Side-chain changes in an antibody Fv against a Beggiatoa regulator

The target was a putative transcriptional regulator with C-terminal CBS domains from Beggiatoa, and this sequence may be one domain of it: MHIYRLKLISMMSIQIDIGRRIRQIRKEKGLTQTDLANALGFDRSFLSKIEAGTSDVTSSTLYEIAKYLDISVASLYGEEPSPPLERETKRLSELLETLSPEEIAIIKKVMYAFADSNKFRHKTVS

The starting antibody Fv was: VH: QVQLQQSGPELVRPGVSVKISCKGSGYTSTSDFMHWVKQSHAESLEWIGVISLDVSFTNYNQKFKDKATMTVDISSSTAYLELARLTSEDSAIYYCARKAKGITGFLYWGQGTLVTVSS VL: DIVMTQTPKFLLVSAGDKVTITCKASQSVSKYLTWYQQKPGQSPKLLIYYASTRLAGVPDRFTGSGYGTDFTFTISTVQAEDLAVYFCQQNLNSPLTFGGGTKVEIK

Predicted starting complex, target first:
Amino acid sequence: MHIYRLKLISMMSIQIDIGRRIRQIRKEKGLTQTDLANALGFDRSFLSKIEAGTSDVTSSTLYEIAKYLDISVASLYGEEPSPPLERETKRLSELLETLSPEEIAIIKKVMYAFADSNKFRHKTVS
Amino acid sequence: QVQLQQSGPELVRPGVSVKISCKGSGYTSTSDFMHWVKQSHAESLEWIGVISLDVSFTNYNQKFKDKATMTVDISSSTAYLELARLTSEDSAIYYCARKAKGITGFLYWGQGTLVTVSS
Amino acid sequence: DIVMTQTPKFLLVSAGDKVTITCKASQSVSKYLTWYQQKPGQSPKLLIYYASTRLAGVPDRFTGSGYGTDFTFTISTVQAEDLAVYFCQQNLNSPLTFGGGTKVEIK
């Protein structure tokens, strides 16, 4: 795997984009960090690190955040809902054309794992 | 119902370490974060810190950063508080505590572990 | 650190009396204030969170109010079983901090 390609992927860090997206959506819904942390049973400092992109986010944690905010996990990939996602998808497609098949396979596994979280959007049966 | 079960009382000499355990049951609606609280006397409660049960996050009260170490044994789902180089000032009741989702305070408390440091 | 100053330290009252406890924060904690009851030999028990929200199952005689820096906890008609130490706790910023406690005794 080429070191320059790893640096490019690192510079487009999913953690930082996810953190910014969580913060944006939280603010749009009128929630303080404390309110969101309390609702999820998190420590506020933990949520602060997630939003800053300085803490690893497990898939289960990401799912709980997305579920509470009433959004898909895909929406947390650091972009606005529809039009910006479409533009970013085009940019990602162009980037992927520069990568080896093995690098693409790794990226696809990560992306599909996050996208499959949409299959967990089930309403609670009363 | 969530229940937090702590290890029994400790009577120790100054300068040694002690390790307190806390194991919970009924985790269905509780926070995945364990808090520790010191009670030196009936009217003195101090927050020691918080650890995530997957050990991905810790946050210590600076007052206790050189005294206390929080760990979790993930396989047994048991949280631990280790207190180093004990002095008489460390004699206290130590509680583990957890939040429930949607509640800001500590809804679940262990029964407390009395640590007595004798000279 | 946010200092929580709780007054009074001690109350001796008769059954049926009104108990009022105040808690003052050194800086705003918004609504993120919790009240606990600790009976002798027991762990603390959460009564009120978000300054004024009573936990399910807590009797109506326990109420909380306030916002920002000044908070009040009230027992409208104290009963013999309310003998305890009461604590406030701010839940906004680490380190989480408690008030010094108020011991309530019943004549």

Every structure and binding outcome described here was predicted by computation, not measured. Binder residues carry H: or L: for the heavy or light chain, target residues have no prefix, and numbering is sequential along each chain.

The site centred on target helices joined by a loop containing Gly41, Phe42 and Asp43. In the starting model, H:Phe33, H:Val50 and H:Phe57 packed around Asp43 and the neighbouring helix. CDR-H3 lay against Asn38 and Leu40 and reached Glu64, while the light chain met Thr32, Thr34, Asp35 and Arg44. Each mutant was built on, and compared with, the best design so far, called the incumbent.

1. When introduced together, H:Phe57Tyr and H:Thr104Gly improved predicted binding. In CDR-H2, the tyrosine kept the phenylalanine's packing on Asp43, Ser45, Phe46 and Lys49, and added hydrogen bonds to Asp43 and the Phe46 backbone. In CDR-H3, glycine gave up most of the threonine's contact with Asn38, against which L:Tyr50 now packed. Hydrogen bonds from H:Asn59 to Ser45 and from H:Lys99 to Asn38 disappeared. The new hydroxyl plausibly suited this partly polar patch, although neither substitution was tested alone. Both were carried forward.

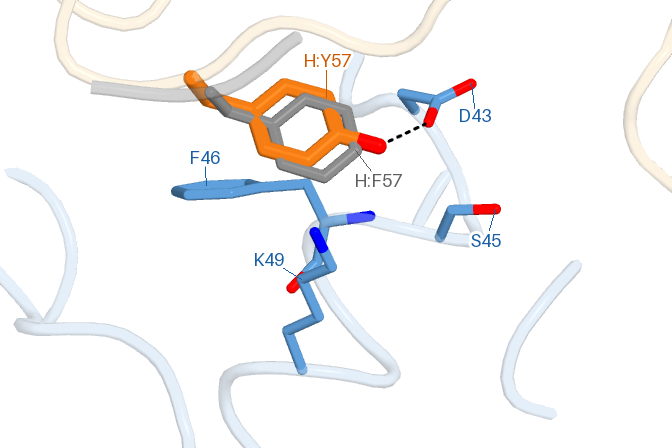
H:Phe57Tyr beside Asp43, Ser45, Phe46 and Lys49, with the old side chain gray, the new one orange and target residues blue. These views use one predicted model apiece and draw its polar contacts as dashes; the description keeps to bonds found in a majority of the models.

2. H:Lys101Asn with H:Gly102Arg, set against the incumbent, was predicted to be far weaker, and no reliable binding arrangement emerged. In CDR-H3, the lysine had packed on Leu40 and formed a salt bridge with Glu64, while the glycine had made backbone-to-backbone hydrogen bonds with Asn38 and Ala39. Asparagine is shorter and uncharged, and arginine may have crowded that close backbone approach. Either could have been responsible.

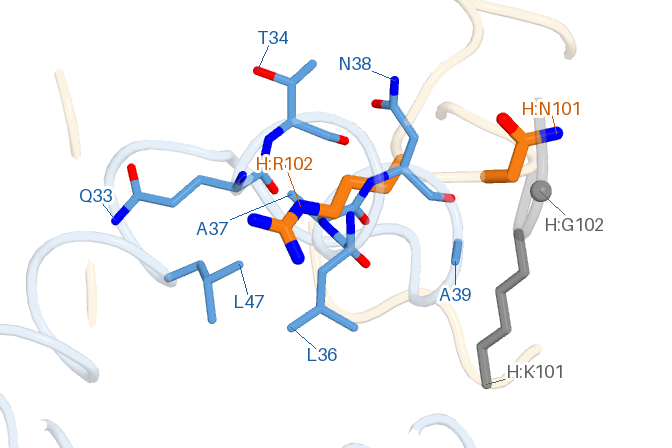
H:Gly102Arg and H:Lys101Asn laid onto the earlier design's pose, near target residues including Thr34, Ala37, Asn38 and Ala39.

3. Under H:Tyr57Thr, H:Gly102Ala, L:Tyr32Phe and L:Leu92Tyr, modelled binding was severely impaired. With no trustworthy complex, only the old contacts offered clues. Threonine lacked the ring that had covered Asp43 and Phe46, and alanine added a methyl group beside the Asn38 backbone. In CDR-L1, phenylalanine lacked the hydroxyl for bonding to Thr32 and Asp35, while in CDR-L3 tyrosine added bulk near Arg44. The blame could not be divided.

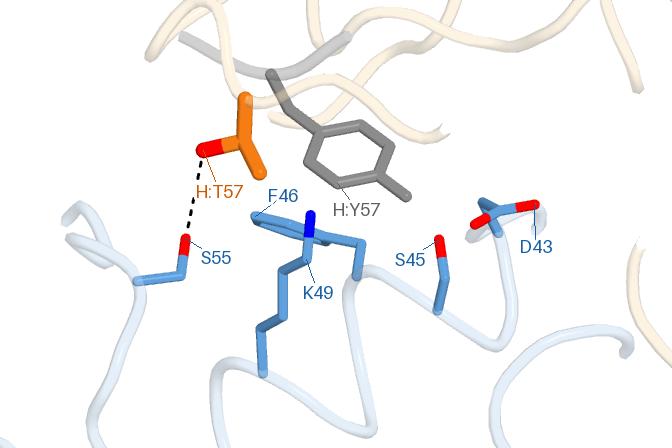
H:Tyr57Thr with Asp43, Ser45, Phe46, Lys49 and Ser55.

4. Introducing L:Leu92Thr alone improved predicted binding. The leucine had engaged the target only through a backbone hydrogen bond to Arg44. Threonine kept that bond and also packed on and hydrogen-bonded to Thr34, although L:Asn93 lost its bond to Arg44. A short side chain with both a methyl and a hydroxyl apparently matched the target's own threonine better than leucine had. This mutant became the incumbent.

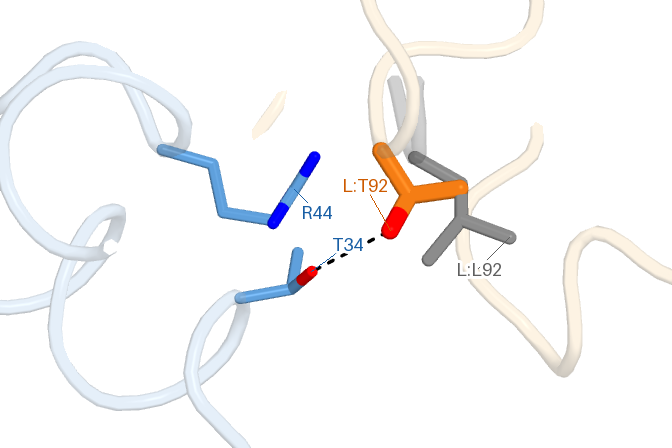
L:Leu92Thr with Thr34 and Arg44.

5. Compared with the incumbent, H:Lys101Val was weaker in the prediction. Valine still packed on Leu40 but could not form the salt bridge with Glu64. H:Gly102 also lost its backbone bond to Asn38, H:Phe33 its packing on Asp43, and L:Tyr32 its bond to Thr32. New contacts, from H:Asn59 to Asp43, H:Lys99 to Gly41 and L:Tyr32 to Asn38, did not compensate. Lysine probably served twice here, with its hydrocarbon stem on Leu40 and its charged tip at Glu64.

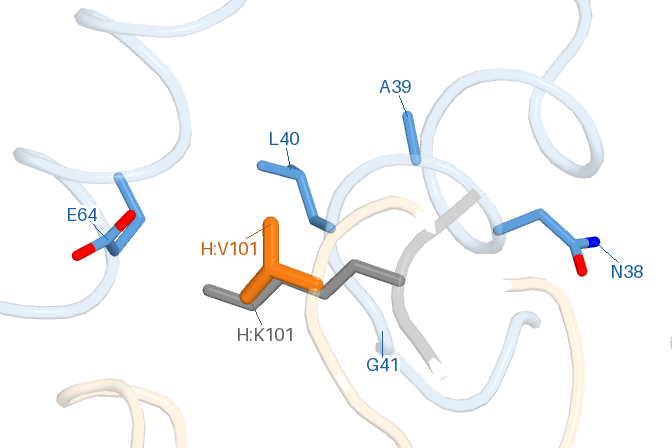
H:Lys101Val with Asn38, Ala39, Leu40, Gly41 and Glu64.

6. With H:Phe33Tyr and H:Tyr57Leu, predicted binding was greatly impaired. In CDR-H1, H:Phe33 had packed on Phe42, Asp43 and Phe46, but its replacement retained only Phe42. H:Leu57 touched only Phe46 and made none of the tyrosine's hydrogen bonds. Both positions thus let go of Asp43. The added hydroxyl at H:33 may have fitted poorly among the target's rings, but its effect could not be separated from the loss of H:Tyr57.

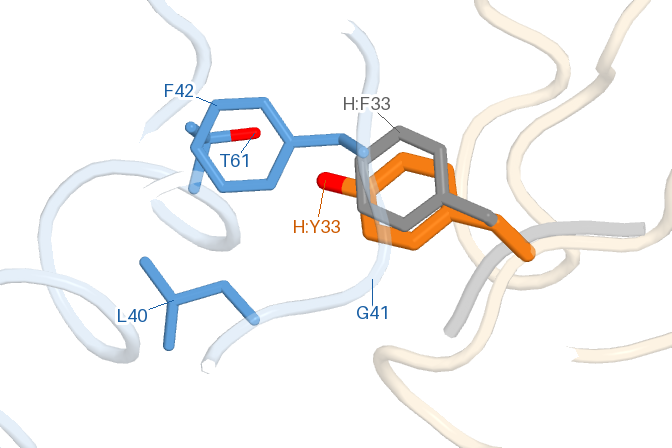
H:Phe33Tyr with Leu40, Gly41, Phe42 and Thr61, the old binder laid onto the new pose.

7. Introduced as a set, H:Ser31Val, H:Asp32Ser, H:Val55Gly and H:Lys99Pro improved computed binding. In CDR-H1, valine packed on Phe42, Ser60 and Glu64, where serine had made no lasting contact. Replacing H:Asp32 removed a negative charge near Glu64, and H:Thr30 gained a hydrogen bond to that glutamate. In CDR-H3, proline rested on Gly41, whereas lysine had only grazed Asn38 and Phe42. Neither residue at H:55, in CDR-H2, held the target steadily. Added packing and reduced repulsion were both plausible causes, and all four substitutions were carried forward.

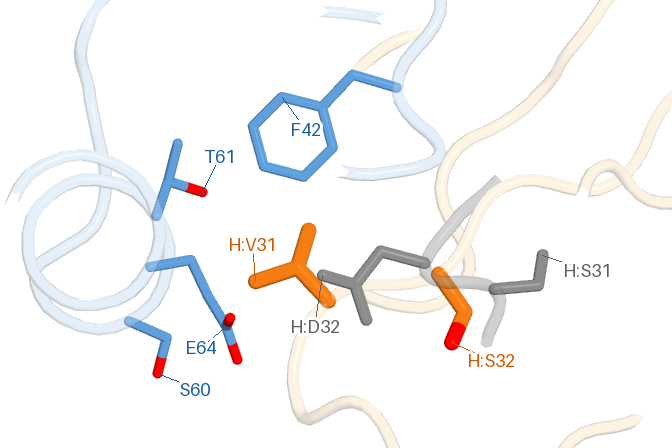
H:Ser31Val and H:Asp32Ser with Phe42, Ser60, Thr61 and Glu64, the old binder laid onto the new pose.

8. The combination of H:Thr30Val, H:Val31Ile, H:Tyr57Ile and H:Gly102Leu was predicted to be far weaker than the incumbent, and it yielded no credible pose. Aliphatic side chains could not reproduce the hydrogen bonds of H:Thr30 to Glu64 or of H:Tyr57 to Asp43 and the Phe46 backbone. Extra bulk may also have crowded H:31 against Phe42, or H:102 against Asn38. No single cause could be identified.

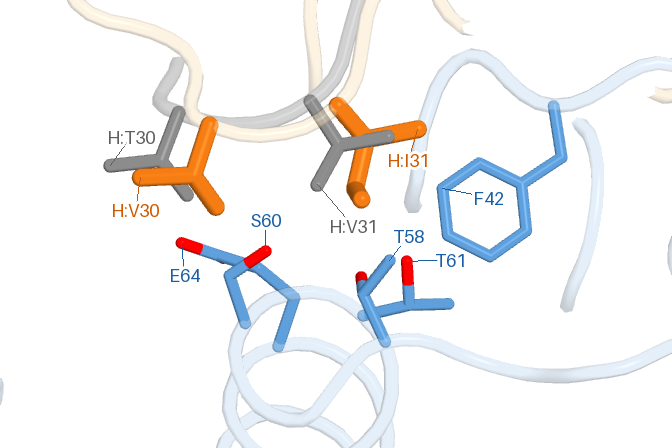
H:Val31Ile and H:Thr30Val with Phe42, Thr58, Ser60, Thr61 and Glu64.

9. Under H:Tyr57Lys alone, modelled binding was drastically impaired, leaving no dependable arrangement of the complex. Lysine might in principle have paired with Asp43, but it offered no flat ring to lay against Phe46 and may have been repelled by Lys49. This mutant isolated the position. Since phenylalanine had also been accommodated, whereas threonine, leucine and isoleucine appeared only in much poorer mutants, the likely requirement was an aromatic ring.

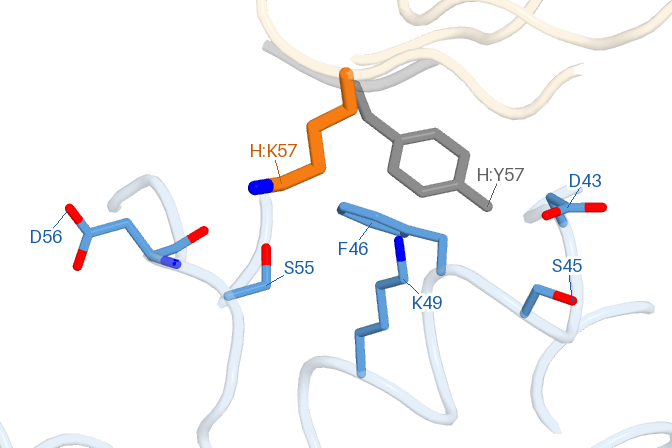
H:Tyr57Lys laid onto the earlier design's pose, with Asp43, Ser45, Phe46, Lys49, Ser55 and Asp56.

10. When introduced into the incumbent, L:Tyr50Thr had little effect on predicted binding. This CDR-L2 tyrosine had packed on and hydrogen-bonded to Asn38, whereas the shorter threonine made no persistent contact. The bond from H:Thr30 to Glu64 vanished as well. These interactions apparently contributed little overall, a reminder that a visible contact need not be an important one. The incumbent was retained.

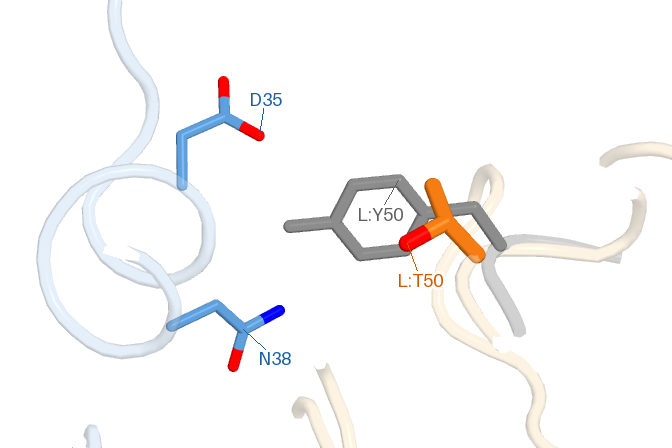
L:Tyr50Thr with Asp35 and Asn38.

11. H:Tyr57Leu with H:Gly104Leu, against the incumbent, was computed to be much weaker. H:Leu57 packed on Asp43, Phe46 and Lys49 but lacked the tyrosine's hydrogen bonds, and H:Leu104 merely brushed Thr34 and Asn38. H:Val31 exchanged Ser60 for Phe46, H:Pro99 left Gly41, and the salt bridge between L:Lys31 and Asp35 broke. Aliphatic packing again seemed a poor replacement for the ring at H:57, although bulk at H:104 could also have disturbed the fit.

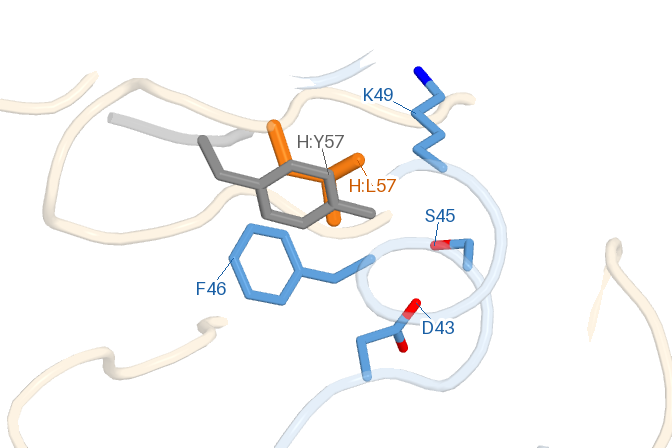
H:Tyr57Leu with Asp43, Ser45, Phe46 and Lys49.

12. Under L:Val29Ile, predicted binding was essentially preserved. Neither side chain at this CDR-L1 position made sustained contact with the target, so the extra carbon presumably had little to gain or disrupt. The substitution was not carried forward.

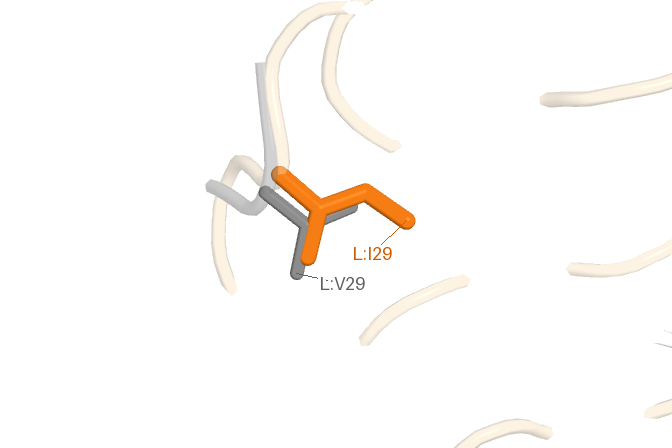
L:Val29Ile, with no target residue close enough to be drawn.

13. When introduced together, H:Ser29Thr, L:Tyr32Trp, L:Tyr50Phe and L:Ser94Leu severely impaired predicted binding, and no convincing complex formed. The serines had only skimmed Glu64 and Ser45, respectively, and the bond from L:Tyr50 to Asn38 had already seemed dispensable. Suspicion therefore fell on L:Trp32, whose larger ring lacked the hydroxyl that had engaged Thr32 and Asp35. Crowding by the other substitutions remained possible.

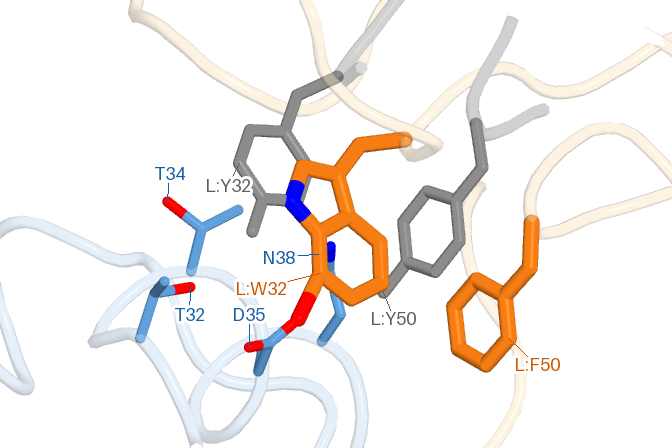
L:Tyr32Trp and L:Tyr50Phe with Thr32, Thr34, Asp35 and Asn38.

14. H:Ser29Gly, H:Phe33Met, H:Lys101Arg and L:Tyr32Lys together were predicted to be far weaker than the incumbent, with no reliable placement on the target. H:Ser29 had scarcely reached Glu64, but the other positions were well engaged. Methionine removed the ring against Phe42 and Phe46, and lysine removed the ring against Thr34 and Asp35. Arginine kept the positive charge suited to Glu64 in a bulkier form, and whether it would have been tolerated alone remained unknown.

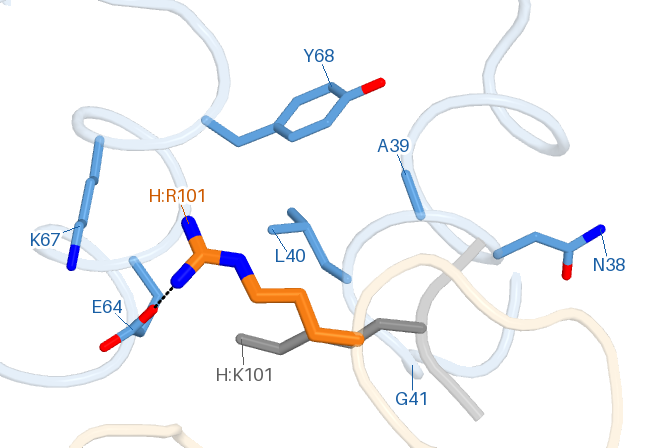
H:Lys101Arg with Asn38, Ala39, Leu40, Gly41, Glu64, Lys67 and Tyr68.

The best design overall was mutant 7, which carried H:Ser31Val, H:Asp32Ser, H:Val55Gly, H:Phe57Tyr, H:Lys99Pro, H:Thr104Gly and L:Leu92Thr. It was predicted to bind far better than the starting Fv, though its modelled interface was only moderately certain.

Its sequence was: VH: QVQLQQSGPELVRPGVSVKISCKGSGYTSTVSFMHWVKQSHAESLEWIGVISLDGSYTNYNQKFKDKATMTVDISSSTAYLELARLTSEDSAIYYCARPAKGIGGFLYWGQGTLVTVSS VL: DIVMTQTPKFLLVSAGDKVTITCKASQSVSKYLTWYQQKPGQSPKLLIYYASTRLAGVPDRFTGSGYGTDFTFTISTVQAEDLAVYFCQQNTNSPLTFGGGTKVEIK

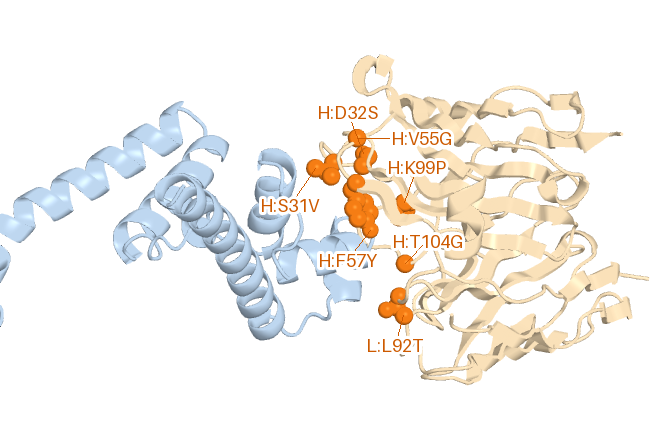
The whole final complex, with the target pale blue, the binder pale orange and side chains that differ from the start as orange spheres.

For this target, the predictions favored an aromatic ring at H:57, preferably a tyrosine bonding to Asp43 and the Phe46 backbone. They also favored lysine at H:101, spanning Leu40 and Glu64, and a small polar threonine at L:92 against Thr34. Single substitutions supported the importance of all three positions. Less direct evidence favored phenylalanine at H:33 against Phe42 and Phe46, glycine at H:102 beside the Asn38 backbone, tyrosine at L:32 facing Thr32 and Asp35, and compact nonpolar residues at H:31 and H:99. L:29 and L:50 tolerated the changes tried. The changes to avoid, by these predictions, were losing the ring at H:57 or the charge at H:101 and, more tentatively, adding a side chain at H:102 or placing an acidic residue near Glu64.